User: A methionine sits on a loop in the middle of this site, close to several acidic side chains. The target is an ArpU family phage packaging/lysis transcriptional regulator from Bacillus.

Target sequence: MNQLSFFEDIDEKEMRRLVVKELKNYKALCVRMKNQEEQAQAGGIILFPKMKGDDKNHEIRFKQIERTLKHALDEDERRIIEMKYLGNEKVKDSYVYNELMMRRDNFYENKKNAIRLIATALGII

Starting minibinder, 65 residues: MTEKERMTELYRHLRRLFAQAMARGIDTLDGVVAYIRQNLPLSPDDLAEAREATGNRLRATRERQ

Predicted complex (target, then binder):
């Protein structure tokens, strides 16, 4: 029958994969922005070769992800994303919710919500 | 207030009291739980929850160091 629910079926696993990929890119973009600031302060020096045809929208991508993390998430959601995906070491979910003193069920609800909100803000869904 | 909202608020208090205990040099499970009991009235069930959460937090911190 053609009666669709009020809700779309979303491939949650694919959505999460794409969001996580963008968050890992954001880590590198943060470092890029710092390196570029240092080069500008040194008078616009060029230290490293550039590949021909590389994507040049790095600053826009950085700013959009930064804005998303600052404005689309509440504090608990942001803490989870920062500890789980933006830190220097890969950590278990249990480390994160124990360190944040957050109940396990609340942690997974917040994590799921955070990922969906990031996906929405970035236009992935 | 729902039970979920009550537990969320409880955990906010536990985070605050844990940080206060640490600042006072109290870093054992029994010590932190005693500090919590002195500073937050808790039912026996909520005290058990606080002890479990505190133990988990202390264990997590130890494993990262």
């Amino acid at each position: 029958m053609n009666q669709l629910s009020f809700f779309e079926d979303i491939d949650e696993k694919e959505m999460r994969r794409l969001v996580v990929k963008e968050l890992k890119n954001y880590k590198a973009l943060c470092v890029r922005m710092k390196n570029q600031e240092e080069q500008a302060q040194a008078g616009g020096i060029i230290l490293f070769p550039k590949m021909k045809g590389d994507d040049k929208n790095h600053e826009i991508r950085f700013k959009q992800i930064e804005r998303t993390l600052k404005h689309a998430l509440d504090e608990d959601e942001r803490r989870i994303i920062e500890m789980k995906y933006l830190g220097n070491e890969k950590v278990k979910d249990s480390y994160v919710y124990n360190e944040l003193m957050m109940r396990r069920d609340n942690f997974y609800e917040n994590k799921k919500n955070a990922i969906r909100l990031i996906a929405t803000a970035l236009g992935i869904i | 207030m729902t039970e979920k909202e009550r537990m969320t608020e409880l955990y906010r208090h536990l985070r605050r009291l844990f940080a206060q205990a640490m600042a006072r040099g109290i870093d054992t499970l029994d010590g932190v739980v005693a500090y919590i009991r002195q500073n937050l009235p808790l039912s026996p069930d909520d005290l058990a929850e606080a002890r479990e959460a505190t133990g988990n937090r202390l264990r997590a911190t130890r494993e990262r160091q």

How do they meet?

Advisor: That methionine, target M101, touches binder Y11, R15 and F18 on helix 1 and R57 on helix 3. Binder K4, R57 and R64 form salt bridges with target E109, E99 and E89, respectively. Throughout, residues numbered above 65 are the target's and the rest are the binder's. Every structure and effect on binding here comes from computation, not experiment. Each design is compared with its parent, the best design so far.

User: What does M7Y+R64V do?

Advisor: Predicted affinity is about level, so the parent stays. On helix 1, Y7 rests against target R103 as the methionine does. On helix 3, V64 gives up the arginine's bridge to E89 and its contact with Y95. New links from K4 to N110 and from E49 to R103 may compensate.

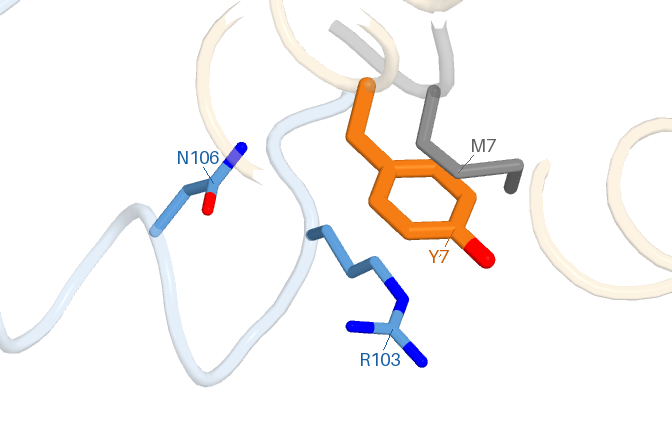
M7Y near target R103 and N106, with the old side chain gray, the new one orange and target residues blue. Each close-up shows one of several predicted models, with close polar atoms joined by dashes; the text goes by what most predictions agree on, which may be fewer bonds.

User: And R15Y+R57S?

Advisor: Predicted affinity falls sharply. In the parent, R15 hydrogen-bonds to the backbone of target L100 and M101, while R57 holds E99 by both backbone and charge. The variant cannot be placed reliably, and this pair alone cannot tell us which swap is responsible.

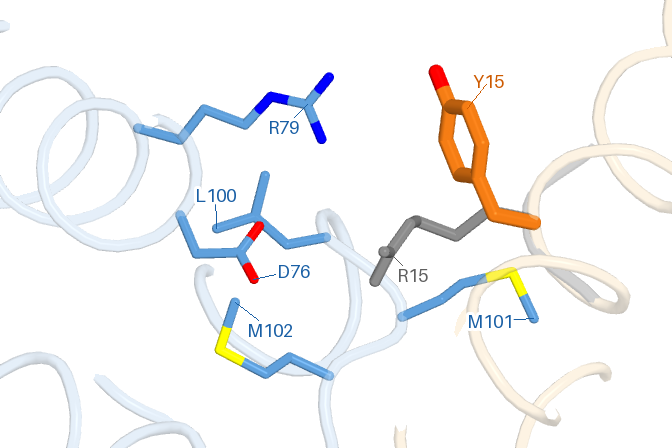
R15Y laid onto the parent's pose, beside target D76, R79, L100, M101 and M102.

User: What about R57D alone?

Advisor: It is a far poorer predicted binder, with no dependable docking. Aspartate would put a negative charge near target E99, and it probably lacks the reach to lie along M101 as arginine does.

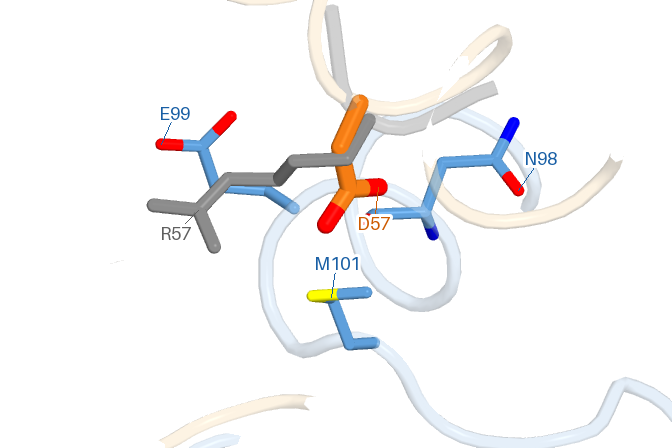
R57D overlaid on the parent's pose, with target N98, E99 and M101.

User: How does K4T fare?

Advisor: Predicted affinity falls. The long, positive lysine near the start of helix 1 reaches target E109, whereas the short, neutral threonine finds no lasting partner.

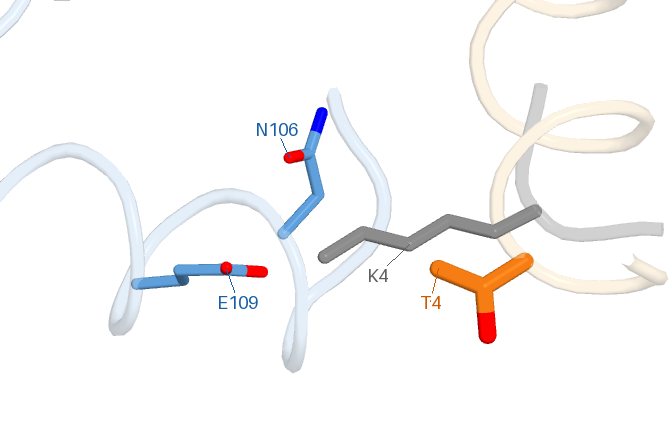
K4T beside target N106 and E109.

User: What happens with A53W+N56A, on helix 3?

Advisor: Predicted affinity drops steeply. In the parent, A53 grazes target M101 and N56 leans on N98; the variant has no trustworthy placement. Tryptophan may crowd the loop, or the N98 contact may be missed, but the effects are not separated.

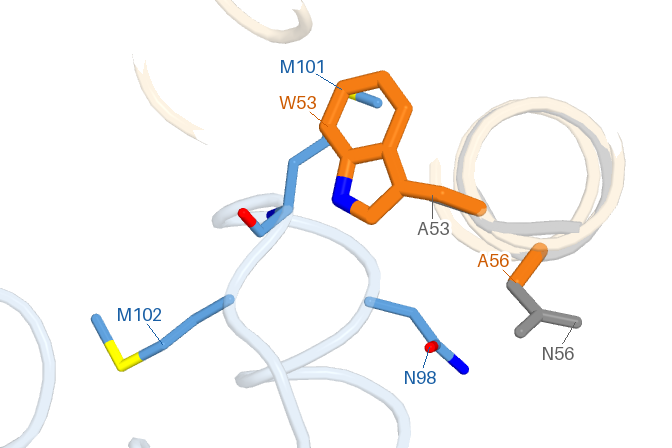
A53W+N56A laid onto the parent's pose, near target N98, M101 and M102.

User: And F18L?

Advisor: This is a poorer predicted binder. Leucine still meets target M101, but R15 loses its hydrogen bond to that residue's backbone. Aromatic rings pair well with methionine's sulfur, so phenylalanine may seat the loop better.

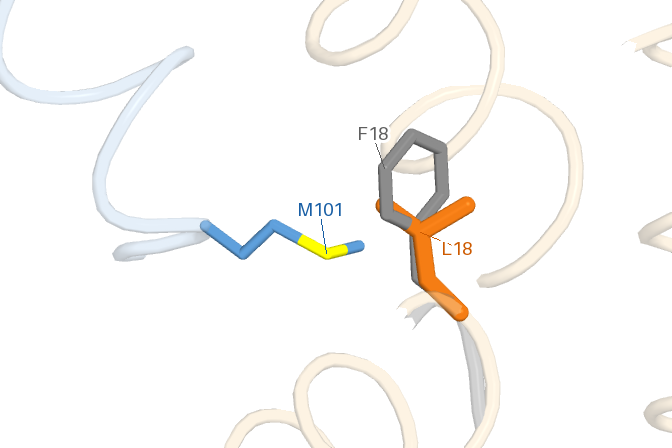
F18L next to target M101.

User: What does R57S do by itself?

Advisor: Predicted affinity falls a long way, and the model settles on no reliable arrangement. This swap is therefore damaging even without R15Y. Since serine is neutral, repulsion cannot be the whole story at this position: losing arginine's hold on target E99 and M101 is the likelier common cause.

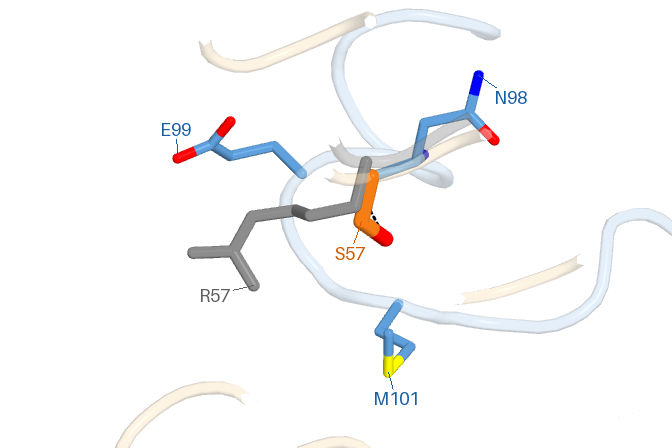
R57S with target N98, E99 and M101.

User: What about T61I?

Advisor: Predicted affinity rises greatly, and this design becomes the parent. On helix 3, threonine's hydrogen bond to target E99 gives way to a glancing touch from isoleucine. Binder L14 now meets M101, and A60 meets N98 and E99, although R15 lets go of L100 and R57 loses its salt bridge. The benefit may come from closer packing across the interface.

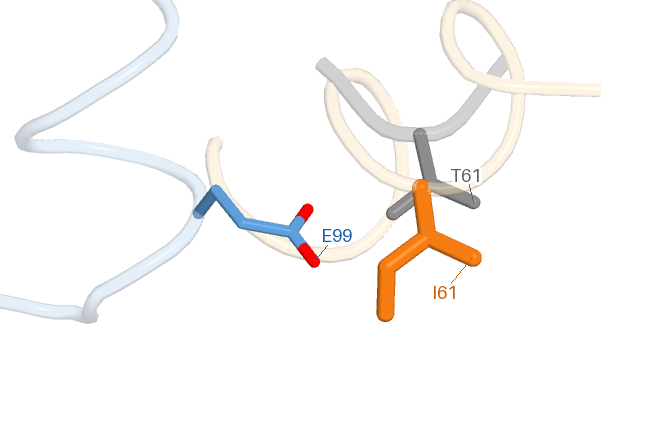
T61I beside target E99.

User: From that parent, how does I61H do?

Advisor: It is a much poorer predicted binder. Histidine lies against target E99 and restores a hydrogen bond to it, but the contacts of M7 with R103 and A60 with N98 disappear. Hydrogen bonding from position 61 does not appear to be what this site rewards.

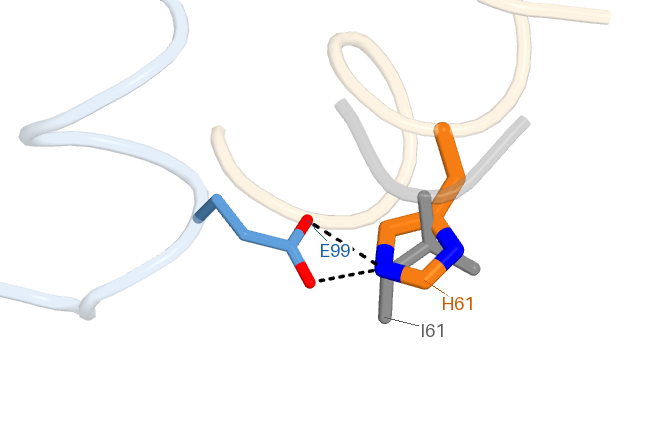
I61H beside target E99.

User: And I61A?

Advisor: Again predicted affinity falls sharply, so I61 stays. Alanine skims target E99 much as isoleucine does, but L14 leaves M101, and R15 trades its backbone bond to M101 for links to L100 and D76. Isoleucine's nonpolar bulk may help position the helices, though its own contacts do not explain its advantage.

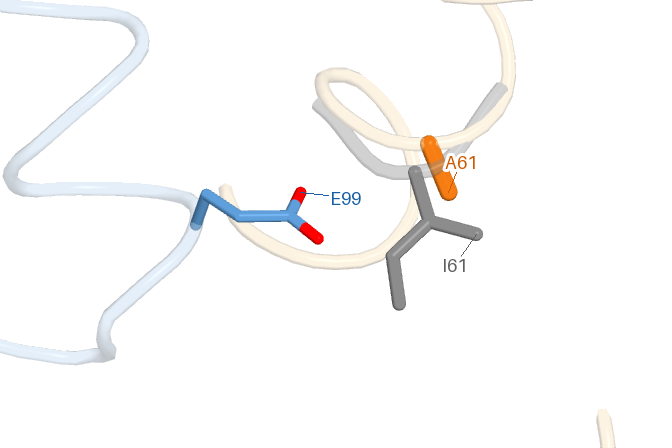
I61A beside target E99.

User: What does A53V do?

Advisor: It gives a better predicted binder and is carried forward with I61. Where alanine reaches only target M101, valine spans M101, M102 and R103, plausibly filling space along the loop. The binder also shifts: K4 leaves E109 for D74, E77 and N110, while M7 and Y11 come off R103. The gain may thus extend beyond the valine's own contacts.

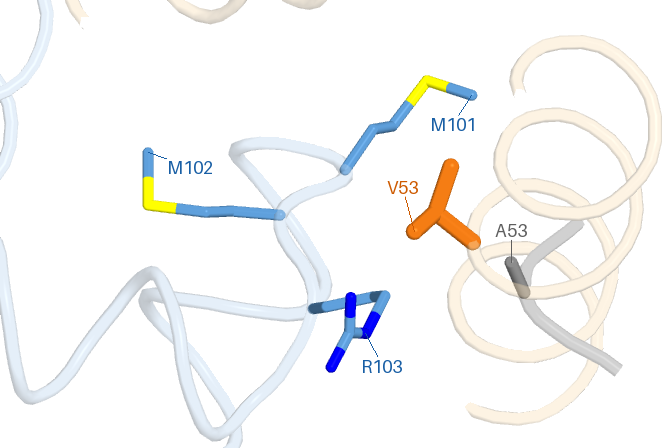
A53V with target M101, M102 and R103.

User: How does K4T fare in this pose?

Advisor: Predicted affinity falls heavily. Threonine replaces neither lysine's salt bridges to target D74 and E77 nor its hydrogen bond to N110, and R57 loosens from E99. Lysine's fuller role here may explain why the same swap costs more than before.

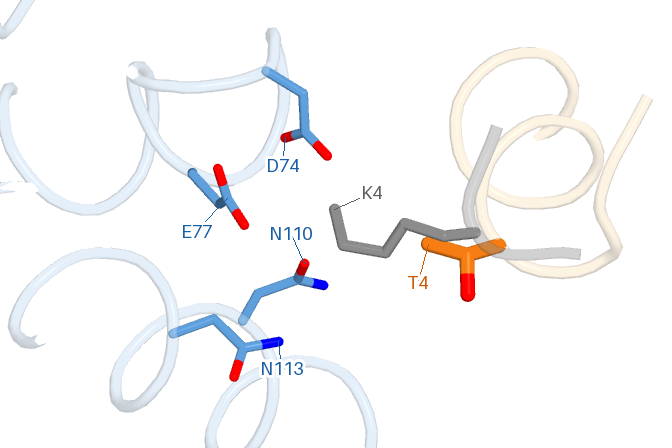
K4T among target D74, E77, N110 and N113.

User: And R57V?

Advisor: The result is a far poorer predicted binder. Valine keeps contact with target N98 and M101 but loses E99, and R64 slips off Y95. Together with aspartate and serine, this suggests that the position needs arginine's long reach and hydrogen-bonding tip.

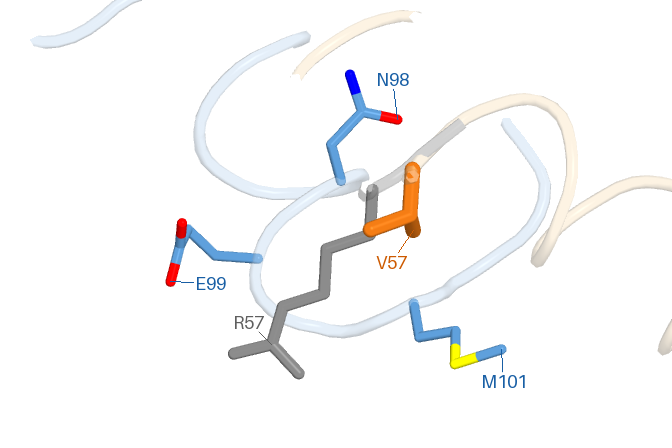
R57V with target N98, E99 and M101.

User: What about N56Y+R64F?

Advisor: Predicted affinity goes down. Position 56 only brushes target N98 with either side chain. F64 loses arginine's contact with Y95 and the bridge it makes to E99 in this parent, while R57 loses its backbone bond to E99. That hints at R64F, but neither swap is isolated.

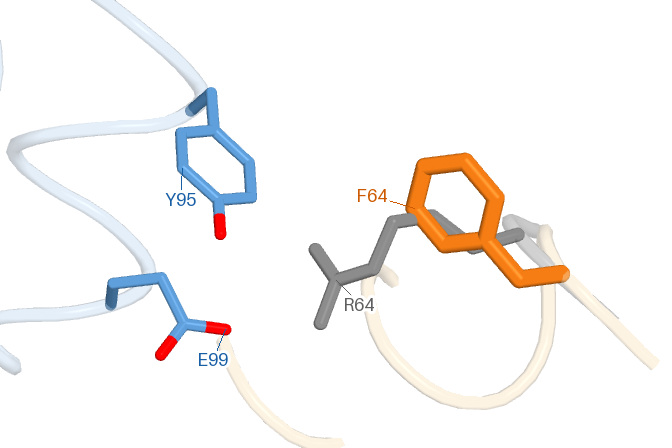
R64F near target Y95 and E99.

User: What happens with K4Y?

Advisor: There is a large fall in predicted affinity. Tyrosine lies against target N106, E109 and N110 and hydrogen-bonds to N110 and N113, but lysine's bridges to D74 and E77 are gone. Binder R12 picks up D74 and D76, while the links from T8 to D76, Y11 to N106 and R15 to E75 break. The new contacts apparently do not repay those losses.

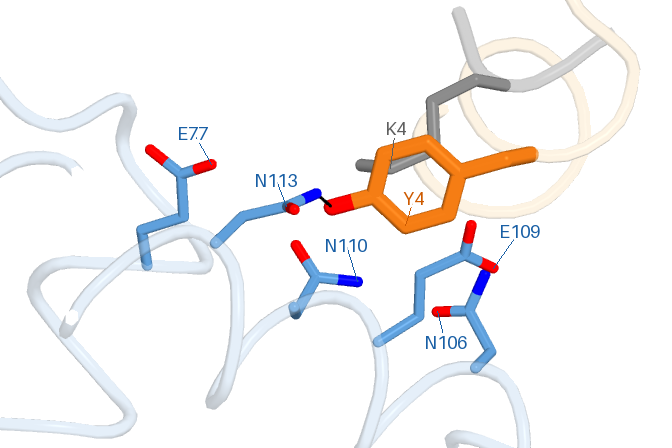
K4Y with the parent laid onto the new pose, among target E77, N106, E109, N110 and N113.

User: And V53S?

Advisor: Predicted affinity hardly moves, and valine stays. Serine touches only target M101, dropping M102 and R103, while Y11 gains a backbone bond to R103 and L14 meets M101. These adjustments may offset the loss, so valine's wider footprint does not seem essential.

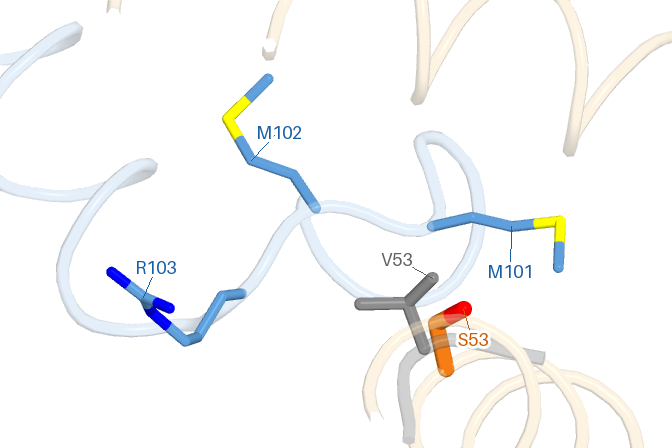
V53S with target M101, M102 and R103.

User: How about L14D?

Advisor: It is a much poorer predicted binder, and its position on the target is uncertain. Although L14, on helix 1, only grazes M101 in the parent, aspartate would bring a charge beside that nonpolar side chain and near acidic E75. Both are probably unfavorable.

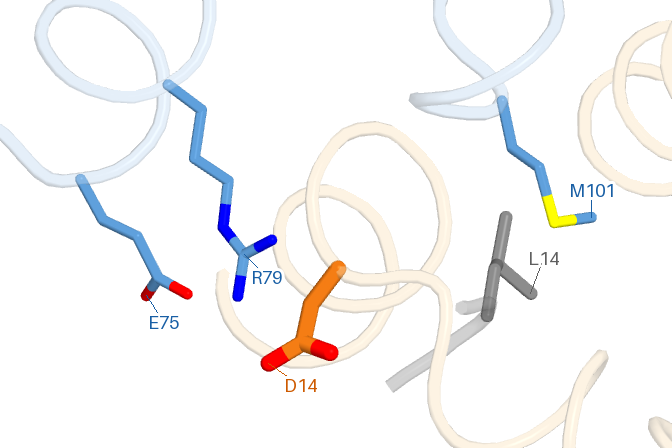
L14D overlaid on the parent's pose, near target E75, R79 and M101.

User: What does E52N do?

Advisor: Predicted affinity is essentially unchanged, and the parent is kept. The glutamate on helix 3 rests against target R103, whereas asparagine makes no persistent contact. V53 also leaves R103 as Y11 bonds to its backbone, so this edge of the interface looks adaptable.

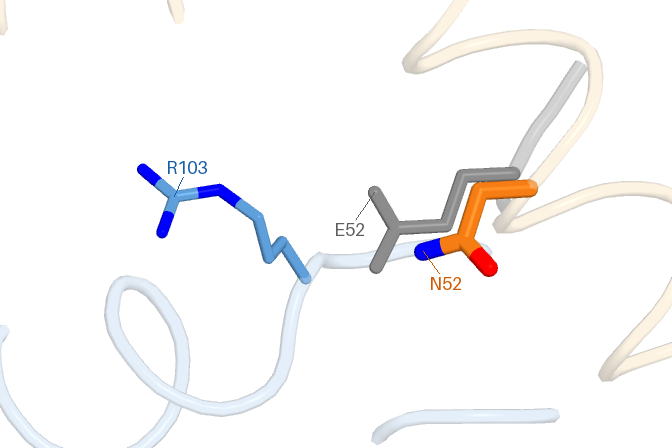
E52N beside target R103.

User: And K4Y+Y11R?

Advisor: Predicted affinity rises, and both swaps are kept. In place of lysine's salt bridges, Y4 hydrogen-bonds to target E77, N110 and N113 and lies against them and E109. Further along helix 1, R11 keeps tyrosine's contact with M102 and hydrogen bond to N106, gives up M101 and adds a bridge to D76. T8 moves its hydrogen bond from D76 to D74, and L14 closes onto M101.

Because K4Y alone sharply lowers predicted affinity from the same parent, Y11R makes the difference when Y4 is present, perhaps by restoring positive charge at the acidic patch. Its effect without Y4 is unknown.

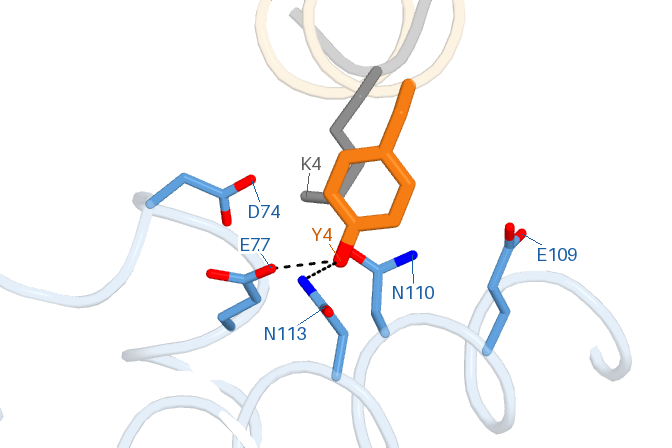
K4Y in the paired design, with target D74, E77, E109, N110 and N113.

User: Which design is best overall?

Advisor: The one carrying K4Y+Y11R+A53V+T61I. It is a far better predicted binder than the start, and its interface is modelled with confidence.

Final sequence: MTEYERMTELRRHLRRLFAQAMARGIDTLDGVVAYIRQNLPLSPDDLAEAREVTGNRLRAIRERQ

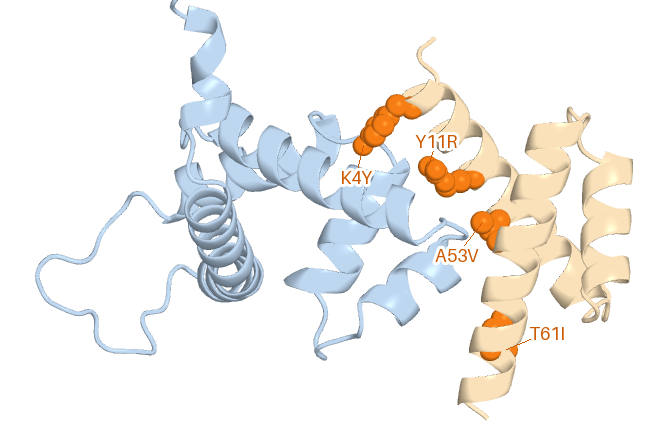
The final complex, with the target pale blue, the binder pale orange and side chains that differ from the start as orange spheres.

User: So what does this target want from a binder?

Advisor: The predictions favor a nonpolar surround for target M101, built from binder L14, an aromatic F18 and a compact residue at 53, where valine beats alanine and serine does about as well as valine. On helix 3, they favor arginine at 57 to hold target E99, and isoleucine at 61 over threonine, histidine or alanine. R64 also reaches E99 and Y95, though the case for it is less clear.

On helix 1, they favor positive charge facing the target's acidic stretch from D74 to E77, supplied in the final design by R11 and R15. Position 4 does best with a long side chain that makes polar contacts: lysine, or tyrosine when R11 accompanies it. Positions 7 and 52 appear more tolerant.

The predictions argue against shortening R57, placing aspartate at 14, trimming F18 to leucine, and using threonine at 4 or tyrosine there without R11. The pairs A53W+N56A and N56Y+R64F are also disfavored, although the blame within each is unresolved.